# Mutating an antibody Fv against a putative pre-16S rRNA nuclease

The starting design was an antibody Fv set against a helix and a neighbouring strand of a putative pre-16S rRNA nuclease from Gemmataceae. All structures and outcomes here came from computational prediction, and none was measured in an assay.

Target sequence: MTLPARGRLLGIDPGTVRIGLAVCDPDRIIASPHGTYERRSPDADAAFFRQLMKAEQIVGFVVGLPISLNDTEGPKAKESREFAMWLTAETGLPVAFSDERFTSSYAEDSLIAAGVRRDKRKGKRDRIAAQFILQAFLDVK

Starting design: VH: EVQLVESGGGLVQPGGSLRLSCAASGFDIDDYSIHWVRKAPGKGLEWVARIYPSTGVTRYADSVKGRFTISADTSKNTAYLQMNSLRAEDTAVYYCSRGNEQLLFAFDYWGQGTLVTVSS VL: DIQMTQSPSSLSASVGDRVTITCRASQDIRIELAWYQEKPGKAPKLLIYSATSLQSGVPSRFSGSRSGTDFTLTISSLQPEDFATYYCQQTYIEPLTFGQGTKVEIK

The two are predicted to dock like this:
């Protein structure tokens, strides 16, 4: 499935415990951080994404795809592709991928430069990483 | 400590306007949805409007569309409800509440409410 | 719009009684239902989210259950502080809607 030409996308930084989330405008110019979701059961997680996609009028997802520095896909990229397949099955919406190499590091560095305390950075880092993932996708085309 | 404090209620004539405020503390409103819910005398709870402050996306109940506007100022951690063209049936206690995505969007904290009376 | 039909509208019970309140959705809302307690002069308080999950700080005598579009709030042993009006709310699709409420009176 391919993304529709227009409409809001949800950027996702998938993790085993926490998922970072970002949303863009309908014209797909600017990505903004949305929040962090702590994973629960598969059924609760599916309900979360299905409800969020309706509430924010999401027409597709952008999932971070970790590629090694030698441009190969490892076990984490396989996990991201499996997450995307599950997400499409549960929501019926298309998923595209965006390269997430260094996005978590950039998000952490951005928060440190802004003076955010260490105990506050963990939650903010996840949504900022998702913002970088989504913005990188938007900037390519 | 998570708190929501409503203000701005009062007595107003039909056709008048009021602006309600919902001051949040103990959390960032960017991380949640903010809702207005009202309870008219002798009636139950009615959802009025909501905003996602992070994106500015809003929704309204049909009974208030075109007359009420919900907004947020994240720098002040405050949401607002601008109520125009008020009618007698808008008389209610107005609550603001926080929708928590982690709790499948249940309202986990509510303010104390502010009374709006629309009467000649 | 999804209508939430709550019953009974009121009930009287003694301390120690098991109290059951039901709420029916007009269409499938999956597990996306919350229960609130409202006491006179106070804001509503979240008791149950996701149909069956107990909110932090809520006594374990409160529980929720689901069968299809029928939802139940149970108070296993009613206490004097449980005098209140109880509301269900669907969180599945906007406009978000509440049941009309159930007033629980202590004999």
């Amino acid at each position: 499935m391919t993304l529709p030409a227009r409409g809001r996308l949800l950027g996702i930084d998938p993790g085993t415990v926490r998922i970072g989330l970002a949303v863009c405008d309908p014209d797909r110019i600017i990505a903004s951080p949305h929040g962090t979701y702590e994973r629960r059961s598969p059924d609760a997680d599916a309900a979360f994404f299905r409800q969020l996609m309706k509430a924010e009028q999401i027409v597709g997802f952008v999932v971070g795809l970790p590629i090694s520095l030698n441009d190969t896909e490892g076990p984490k990229a396989k996990e991201s592709r499996e997450f995307a397949m599950w997400l499409t099955a549960e929501t019926g919406l298309p998923v595209a991928f965006s390269d997430e190499r260094f996005t978590s590091s950039y998000a952490e560095d951005s928060l440190i430069a802004a003076g955010v305390r260490r105990d506050k950075r963990k939650g903010k880092r996840d949504r900022i990483a998702a913002q970088f993932i989504l913005q990188a996708f938007l900037d390519v085309k | 400590e998570v708190q929501l404090v409503e203000s701005g209620g009062g007595l107003v004539q039909p056709g008048g306007s009021l602006r309600l405020s919902c001051a949040a503390s103990g959390f960032d409103i960017d991380d949640y949805s903010i809702h207005w819910v009202r309870k008219a005398p002798g009636k139950g709870l009615e959802w009025v409007a909501r905003i996602y402050p992070s994106t500015g996306v809003t929704r309204y109940a049909d009974s208030v569309k075109g007359r009420f506007t919900i907004s947020a100022d994240t720098s002040k951690n405050t949401a607002y409800l601008q109520m125009n063209s008020l009618r007698a049936e808008d008389t209610a206690v107005y609550y603001c509440s926080r929708g928590n995505e982690q709790l499948l969007f249940a309202f986990d904290y509510w303010g104390q409410g502010t009374l709006v009376t629309v009467s000649s | 719009d999804i209508q939430m039909t709550q019953s009974p509208s009121s009930l009287s019970a003694s301390v120690g009684d098991r109290v059951t309140i039901t709420c029916r959705a007009s269409q499938d809302i999956r597990i996306e239902l919350a229960w609130y307690q409202e006491k006179p002069g106070k804001a509503p308080k979240l008791l149950i989210y996701s149909a069956t999950s107990l909110q932090s700080g809520v006594p374990s005598r409160f529980s929720g259950s689901r069968s299809g579009t029928d939802f139940t709030l149970t108070i296993s042993s009613l206490q004097p502080e449980d005098f209140a009006t109880y509301y269900c709310q669907q969180t599945y699709i906007e406009p978000l809607t509440f049941g009309q409420g159930t007033k629980v009176e202590i004999k």

Residues are numbered sequentially along each chain. In CDR-H3, heavy-chain Leu104 and Phe105 covered a helical patch formed by target Ala47, Phe48, Gln51 and Leu52, while heavy-chain Glu101 and Gln102 reached target His34, Tyr37 and Glu38 on the strand. CDR-H2 lay by target Ala55 and Glu56, CDR-H1 made salt bridges to target Lys124 and Arg127, and the light chain met the helix around target Arg50, Gln51 and Lys54.

## Heavy-chain Arg50 to Ile and Phe105 to Val, light-chain Tyr92 to Met

Predicted engagement of the target by this mutant waned sharply. Heavy-chain Arg50 had hydrogen-bonded to the backbone of target Ala55, heavy-chain Phe105 had covered target Phe48, Gln51 and Leu52, and light-chain Tyr92 had bonded to target Lys54. None of the replacements offers an aromatic ring or a side-chain hydrogen-bond donor. No reliable complex emerged, and the blame could not be divided.

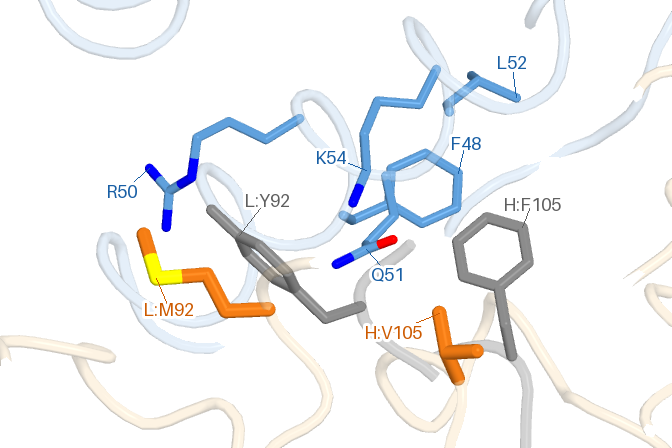
Light-chain Tyr92 to Met and heavy-chain Phe105 to Val near target Phe48, Arg50 and Lys54, with old side chains gray, new ones orange and target residues blue. Dashes in these pictures mark polar contacts in a single prediction; the text counts only contacts that most of the models share.

## Heavy-chain Thr55 to Ser, Val57 to Asp and Phe105 to Tyr

I'd call this mutant a heavy loser for predicted binding. Heavy-chain Thr55 and Val57 had only grazed target Arg8 and Glu56. An aspartate there might repel Glu56, and tyrosine added a hydroxyl at the hydrophobic patch, but without a dependable model both explanations remained guesses.

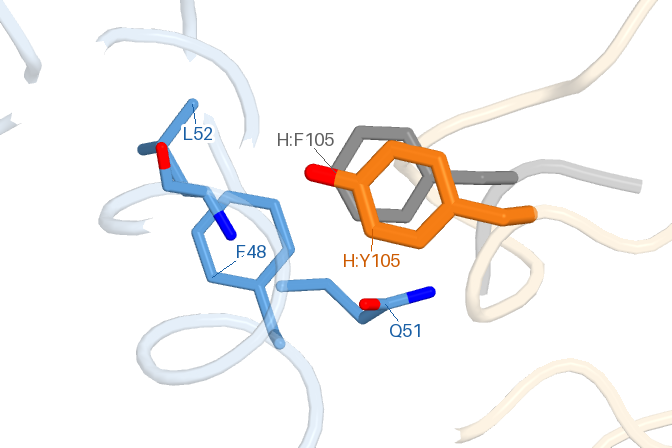
Heavy-chain Phe105 to Tyr beside target Phe48, Gln51 and Leu52.

## Heavy-chain Val57 to Thr

The binder with this mutation was predicted to bind more avidly than the running best. Where valine had brushed target Arg8 and Glu56, threonine rested against Glu56 and hydrogen-bonded to it. Threonine keeps valine's branched shape but swaps a methyl for a hydroxyl, which probably suited the carboxylate. This mutant became the running best.

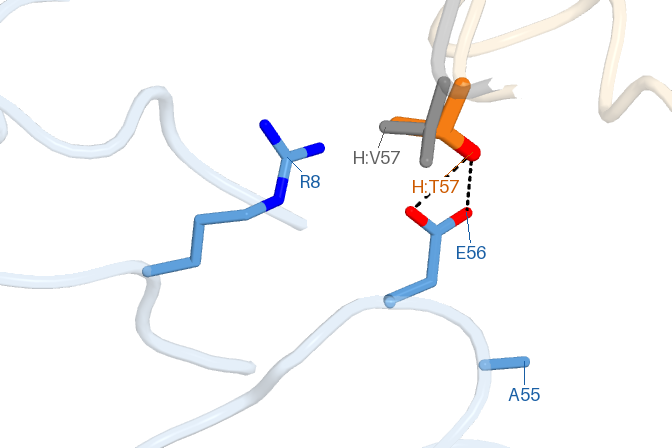
Heavy-chain Val57 to Thr near target Arg8, Ala55 and Glu56.

## Heavy-chain Phe105 to Tyr

Modelled engagement waned with this mutation alone. Tyrosine still lay against target Phe48 and Gln51 and gained a hydrogen bond to the Phe48 backbone, but the packing against Leu52 disappeared. The new bond apparently did not repay the cost of placing a polar group on a greasy surface.

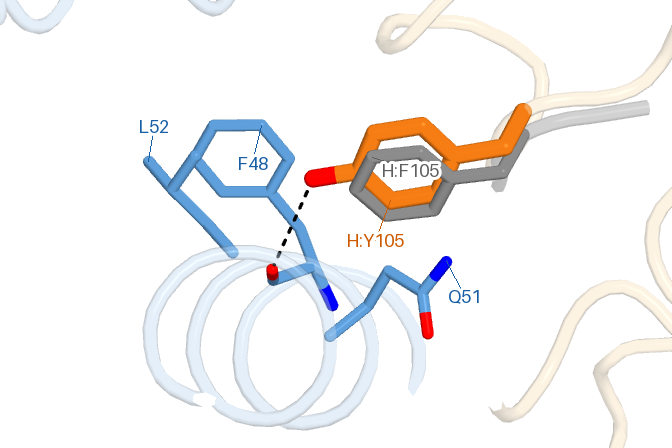
Heavy-chain Phe105 to Tyr against target Phe48, Gln51 and Leu52.

## Light-chain Arg30 to Lys

I'd call this mutation neutral for predicted binding. The arginine had sat close to the like charge of target Arg50, whereas lysine only skimmed that residue, and light-chain Tyr92 gained packing against target Lys54. The positive charge remained, perhaps explaining the lack of benefit. The mutation was not kept.

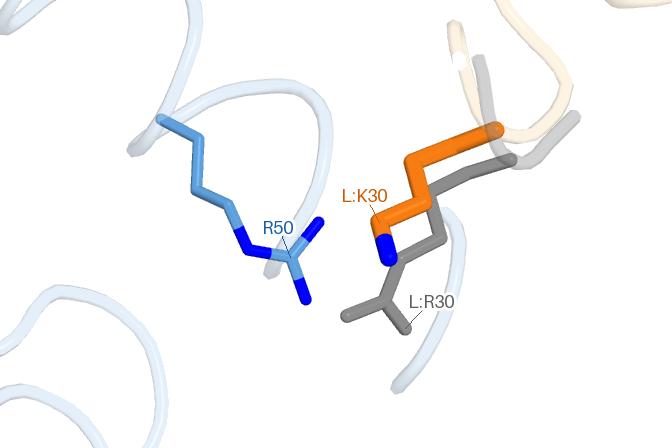
Light-chain Arg30 to Lys beside target Arg50.

## Heavy-chain Tyr52 to Arg, Gln102 to Arg and Phe105 to Tyr

This mutant was expected to bind far less avidly than the running best. Heavy-chain Tyr52 had rested on target His34, Ala55 and Glu56, and heavy-chain Gln102 on target Tyr37 and Glu38. Arginines might seem good partners for those glutamates, yet no trustworthy complex formed. Lost packing may have mattered more, and Tyr105 had already been unfavorable alone.

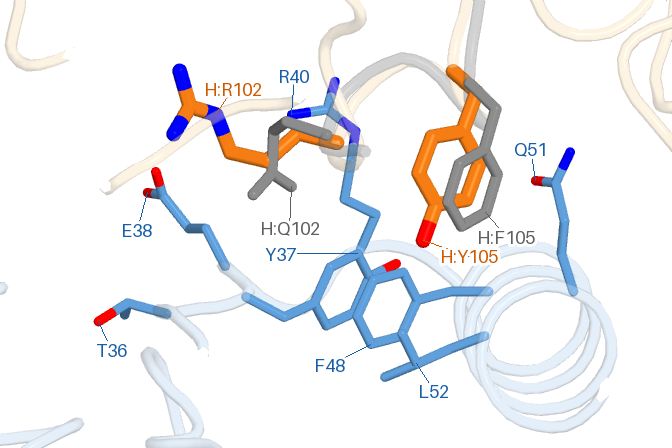
Heavy-chain Gln102 to Arg and Phe105 to Tyr near target Tyr37, Glu38, Phe48 and Leu52.

## Heavy-chain Gln102 to Glu

Computed engagement fell steeply, and the mutant could not be placed with confidence. Glutamine had lain along target Tyr37 and Glu38 and hydrogen-bonded to the Glu38 backbone. Glutamate has nearly the same shape, but it lacks the amide donor and brings a negative charge beside Glu38. The site therefore seemed to depend on chemistry as well as shape.

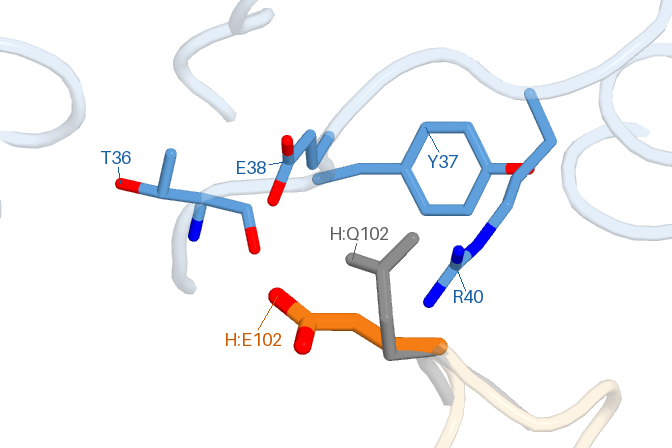
Heavy-chain Gln102 to Glu, laid onto the earlier design's pose, near target Tyr37, Glu38 and Arg40.

## Heavy-chain Gly99 to Ser and Phe105 to Tyr, light-chain Glu32 to Ser

I'd call this combination neutral for modelled binding, and it was not carried forward. Heavy-chain position 99 made no lasting target contact either way. Heavy-chain Tyr105 again lost packing on target Leu52, though it bonded to the backbones of both Phe48 and Leu52. Light-chain Glu32, which in the running best lay against target Ala47, gave way to a serine bonded to target Gln51. Heavy-chain Thr55 lost its contact with target Val23. The new bonds may have offset the tyrosine's cost.

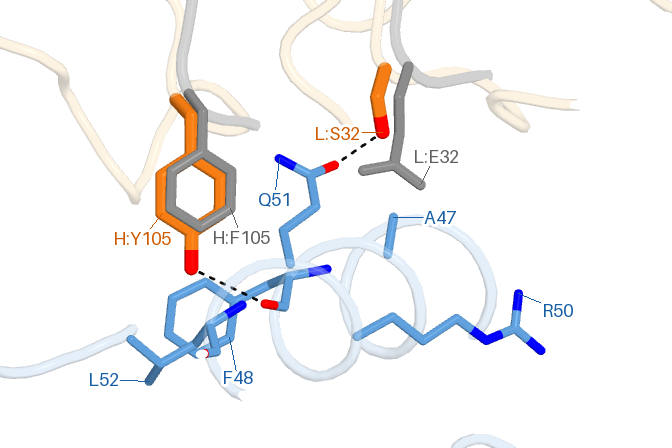
Heavy-chain Phe105 to Tyr and light-chain Glu32 to Ser near target Ala47, Phe48, Gln51 and Leu52.

## Heavy-chain Tyr52 to Arg, light-chain Ile93 to Met and Glu94 to Ile

The predictions had this mutant binding much less avidly than the running best, with no credible pose. Light-chain Ile93 had leaned on target Lys54, and light-chain Glu94 had scarcely reached target Ala55. Losing the heavy-chain Tyr52 ring from target His34, Ala55 and Glu56 was a plausible cause, since both Arg52 mutants fared badly, but neither isolated that mutation.

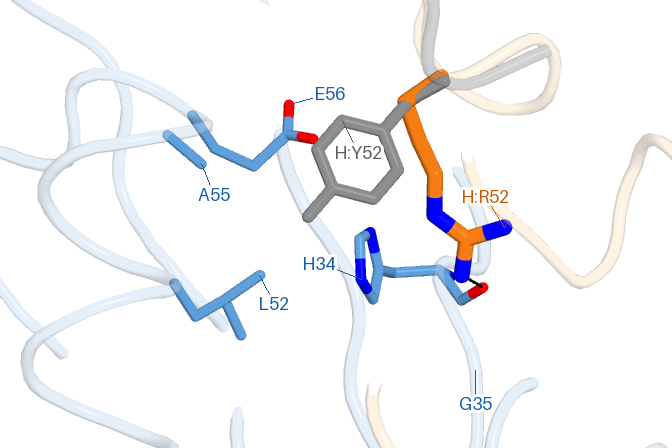
Heavy-chain Tyr52 to Arg near target His34, Ala55 and Glu56.

## Heavy-chain Thr55 to Ser, light-chain Arg30 to Lys and Ile93 to Ser

Predicted engagement intensified, and this mutant became the running best. Heavy-chain Ser55 kept threonine's hydrogen bond to target Glu56 while giving up packing on Val23 and Glu56. Light-chain Lys30 again eased away from target Arg50, and light-chain Ser93 only brushed target Gln51 and Lys54, where isoleucine had pressed on Lys54. These lighter contacts did not explain the gain. Lys30 had been neutral alone, which suggested the serines or the combination were responsible.

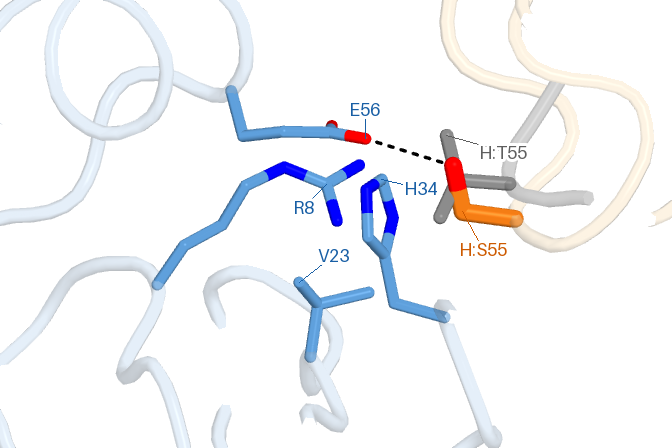
Heavy-chain Thr55 to Ser near target Arg8, Val23, His34 and Glu56.

## Heavy-chain Arg50 to Tyr, Leu104 to Tyr and Phe105 to Leu

I'd call this mutant a loser by a wide margin for predicted binding. Heavy-chain Leu104 had fitted against target Ala44, Ala47 and Phe48, next to heavy-chain Phe105. Enlarging one and shrinking the other may have spoiled their joint fit, while the arginine that bonded to target Ala55 was also removed. No convincing complex was available to separate these effects.

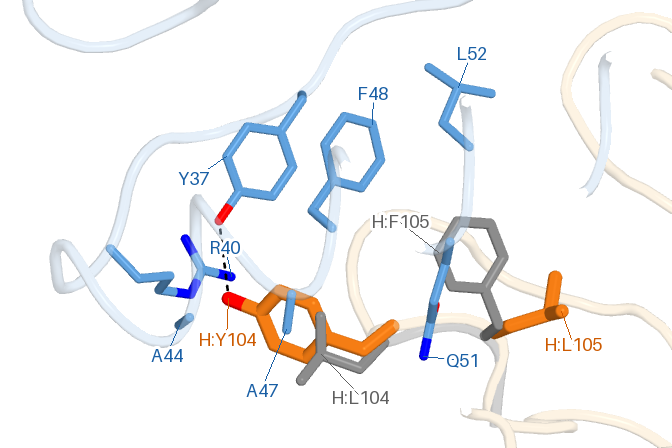
Heavy-chain Leu104 to Tyr and Phe105 to Leu near target Ala44, Ala47, Phe48 and Leu52.

## Heavy-chain Phe105 to Tyr, light-chain Tyr92 to Val and Glu94 to Thr

This mutant was modelled to bind far less avidly than the running best. Heavy-chain Tyr105 bonded to the backbones of target Phe48 and Leu52 but again lost the Leu52 packing. Light-chain Tyr92 had used its backbone to bond with target Lys54, whereas valine merely grazed Gln51 and Lys54. Light-chain Thr94 lost glutamate's faint contact with target Ala55. A weakened CDR-L3 probably compounded the cost of Tyr105.

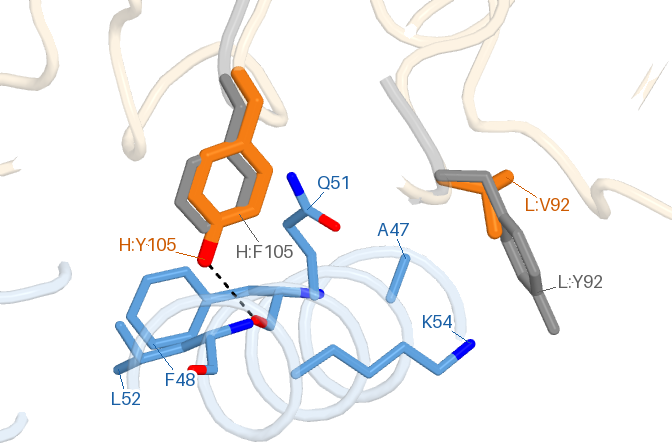
Heavy-chain Phe105 to Tyr and light-chain Tyr92 to Val near target Phe48, Gln51, Leu52 and Lys54.

## Heavy-chain Phe107 to Leu, light-chain Thr52 to Asp and Leu96 to Phe

Computed engagement intensified, making this mutant the running best. Light-chain Phe96 packed against target Gln51, which leucine had hardly reached, and light-chain Ser50 gained a hydrogen bond to target Arg40. Heavy-chain position 107 and light-chain position 52 had no steady target contact before or after. The larger ring may have filled a gap, but indirect help from the other mutations could not be excluded.

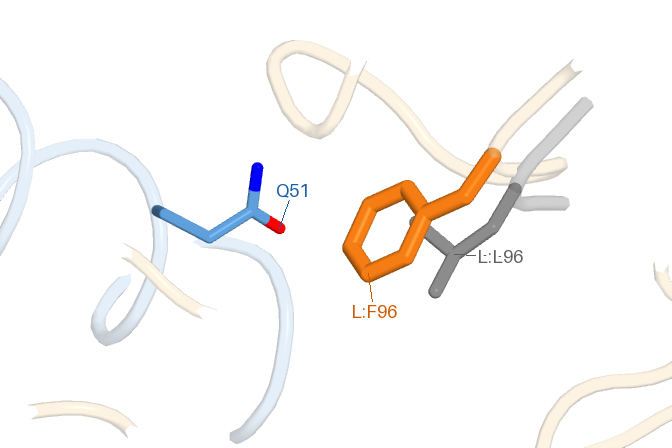
Light-chain Leu96 to Phe beside target Gln51.

## Light-chain Tyr92 to Phe

I'd call this mutation neutral for expected binding, and tyrosine was retained. The residue's backbone hydrogen bond shifted from target Gln51 to Lys54. Because that bond came from the main chain, the tyrosine hydroxyl was apparently dispensable.

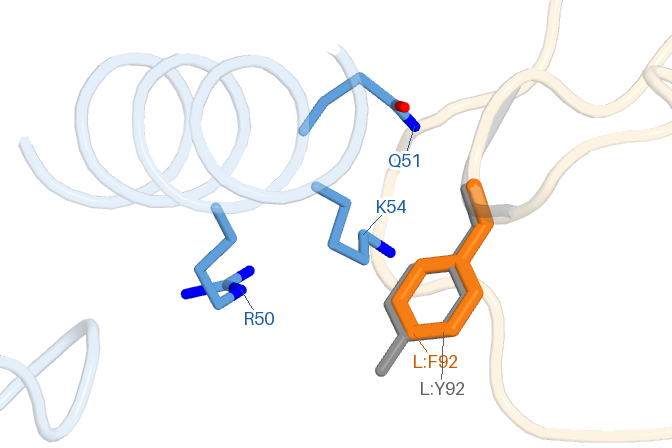
Light-chain Tyr92 to Phe near target Arg50, Gln51 and Lys54.

## Heavy-chain Glu101 to His and Phe105 to Trp, light-chain Ser50 to Gly

This mutant was predicted to bind much less avidly than the running best. Heavy-chain His101 stayed on target Phe48 but traded glutamate's bond to target His34 for one to the Thr36 backbone. Heavy-chain Trp105 covered the same residues as phenylalanine. Light-chain Gly50 lost the bond to target Arg40, which light-chain Tyr49 took up.

Elsewhere, heavy-chain Arg50, Tyr52 and Leu104 lost their contacts with target Ala55, His34 and Phe48, respectively. The bulkier rings may have displaced their neighbours.

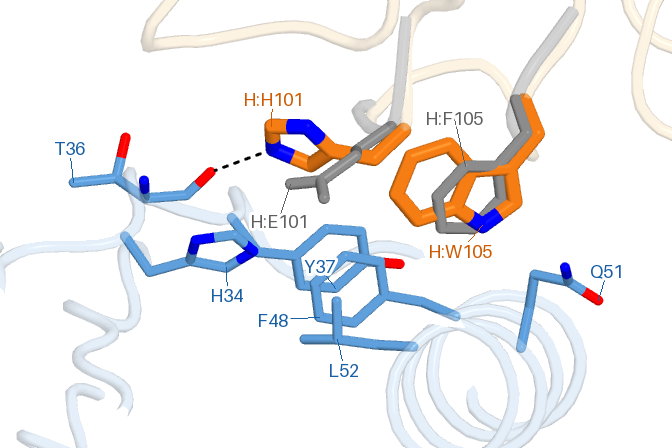
Heavy-chain Glu101 to His and Phe105 to Trp near target His34, Thr36, Phe48 and Leu52.

## Heavy-chain Arg50 to Lys and Glu101 to Tyr, light-chain Ser53 to Gly

Modelled engagement waned. Heavy-chain Lys50 did not keep arginine's bond to target Ala55, heavy-chain Tyr101 lay on target Phe48 and Leu52 but left His34, and light-chain Gly53 lost a slight contact with target Arg40.

CDR-H2 rearranged: heavy-chain Ser54 replaced Ser55 in bonding to target Glu56, Ser55 bonded to the Ala55 backbone, and Tyr52 slipped off His34. The salt bridge from heavy-chain Asp31 to target Arg127 also broke. Both mutants that replaced Glu101 lost contacts with His34, suggesting that it was an anchor.

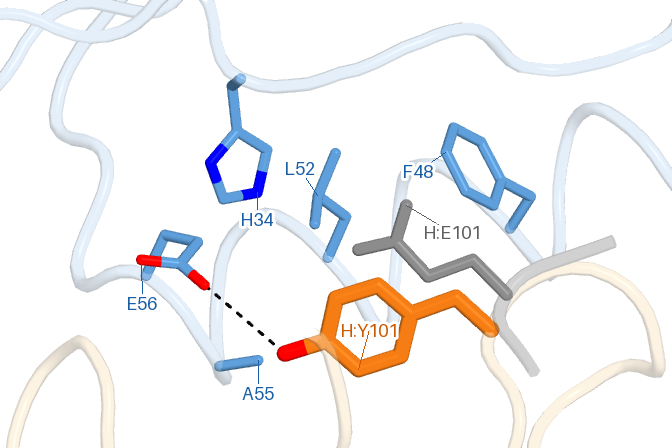
Heavy-chain Glu101 to Tyr near target His34, Phe48 and Leu52.

## The final design and the target's preferences

The best design carried heavy-chain Thr55 to Ser, Val57 to Thr and Phe107 to Leu, with light-chain Arg30 to Lys, Thr52 to Asp, Ile93 to Ser and Leu96 to Phe. It was predicted to bind far better than the start, through a confidently modelled interface.

Final design: VH: EVQLVESGGGLVQPGGSLRLSCAASGFDIDDYSIHWVRKAPGKGLEWVARIYPSSGTTRYADSVKGRFTISADTSKNTAYLQMNSLRAEDTAVYYCSRGNEQLLFALDYWGQGTLVTVSS VL: DIQMTQSPSSLSASVGDRVTITCRASQDIKIELAWYQEKPGKAPKLLIYSADSLQSGVPSRFSGSRSGTDFTLTISSLQPEDFATYYCQQTYSEPFTFGQGTKVEIK

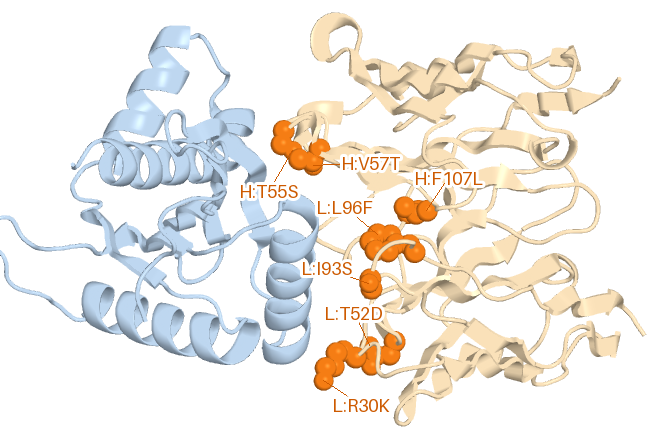
The final complex, with the target pale blue, the binder pale orange and side chains that differ from the start as orange spheres.

The predictions favored hydrophobic cover for the helix around target Phe48, Gln51 and Leu52, supplied by heavy-chain Leu104 and Phe105 and light-chain Phe96. Light-chain position 92 accepted either tyrosine or phenylalanine.

Around that patch, they favored well-matched polar groups: neutral heavy-chain Gln102 along target Tyr37 and Glu38, and small hydroxyl side chains at heavy-chain positions 55 and 57 for target Glu56. The best design also retained heavy-chain Glu101 and Tyr52 at target His34, heavy-chain Arg50 at the target Ala55 backbone, heavy-chain Asp31 at target Arg127 and light-chain Ser50 at target Arg40.

The clearest things to avoid, in these predictions, were glutamate at heavy-chain position 102 and tyrosine alone at 105. Replacing heavy-chain Arg50, Tyr52, Glu101 or Leu104 also went with weaker predicted binding, though always alongside other mutations.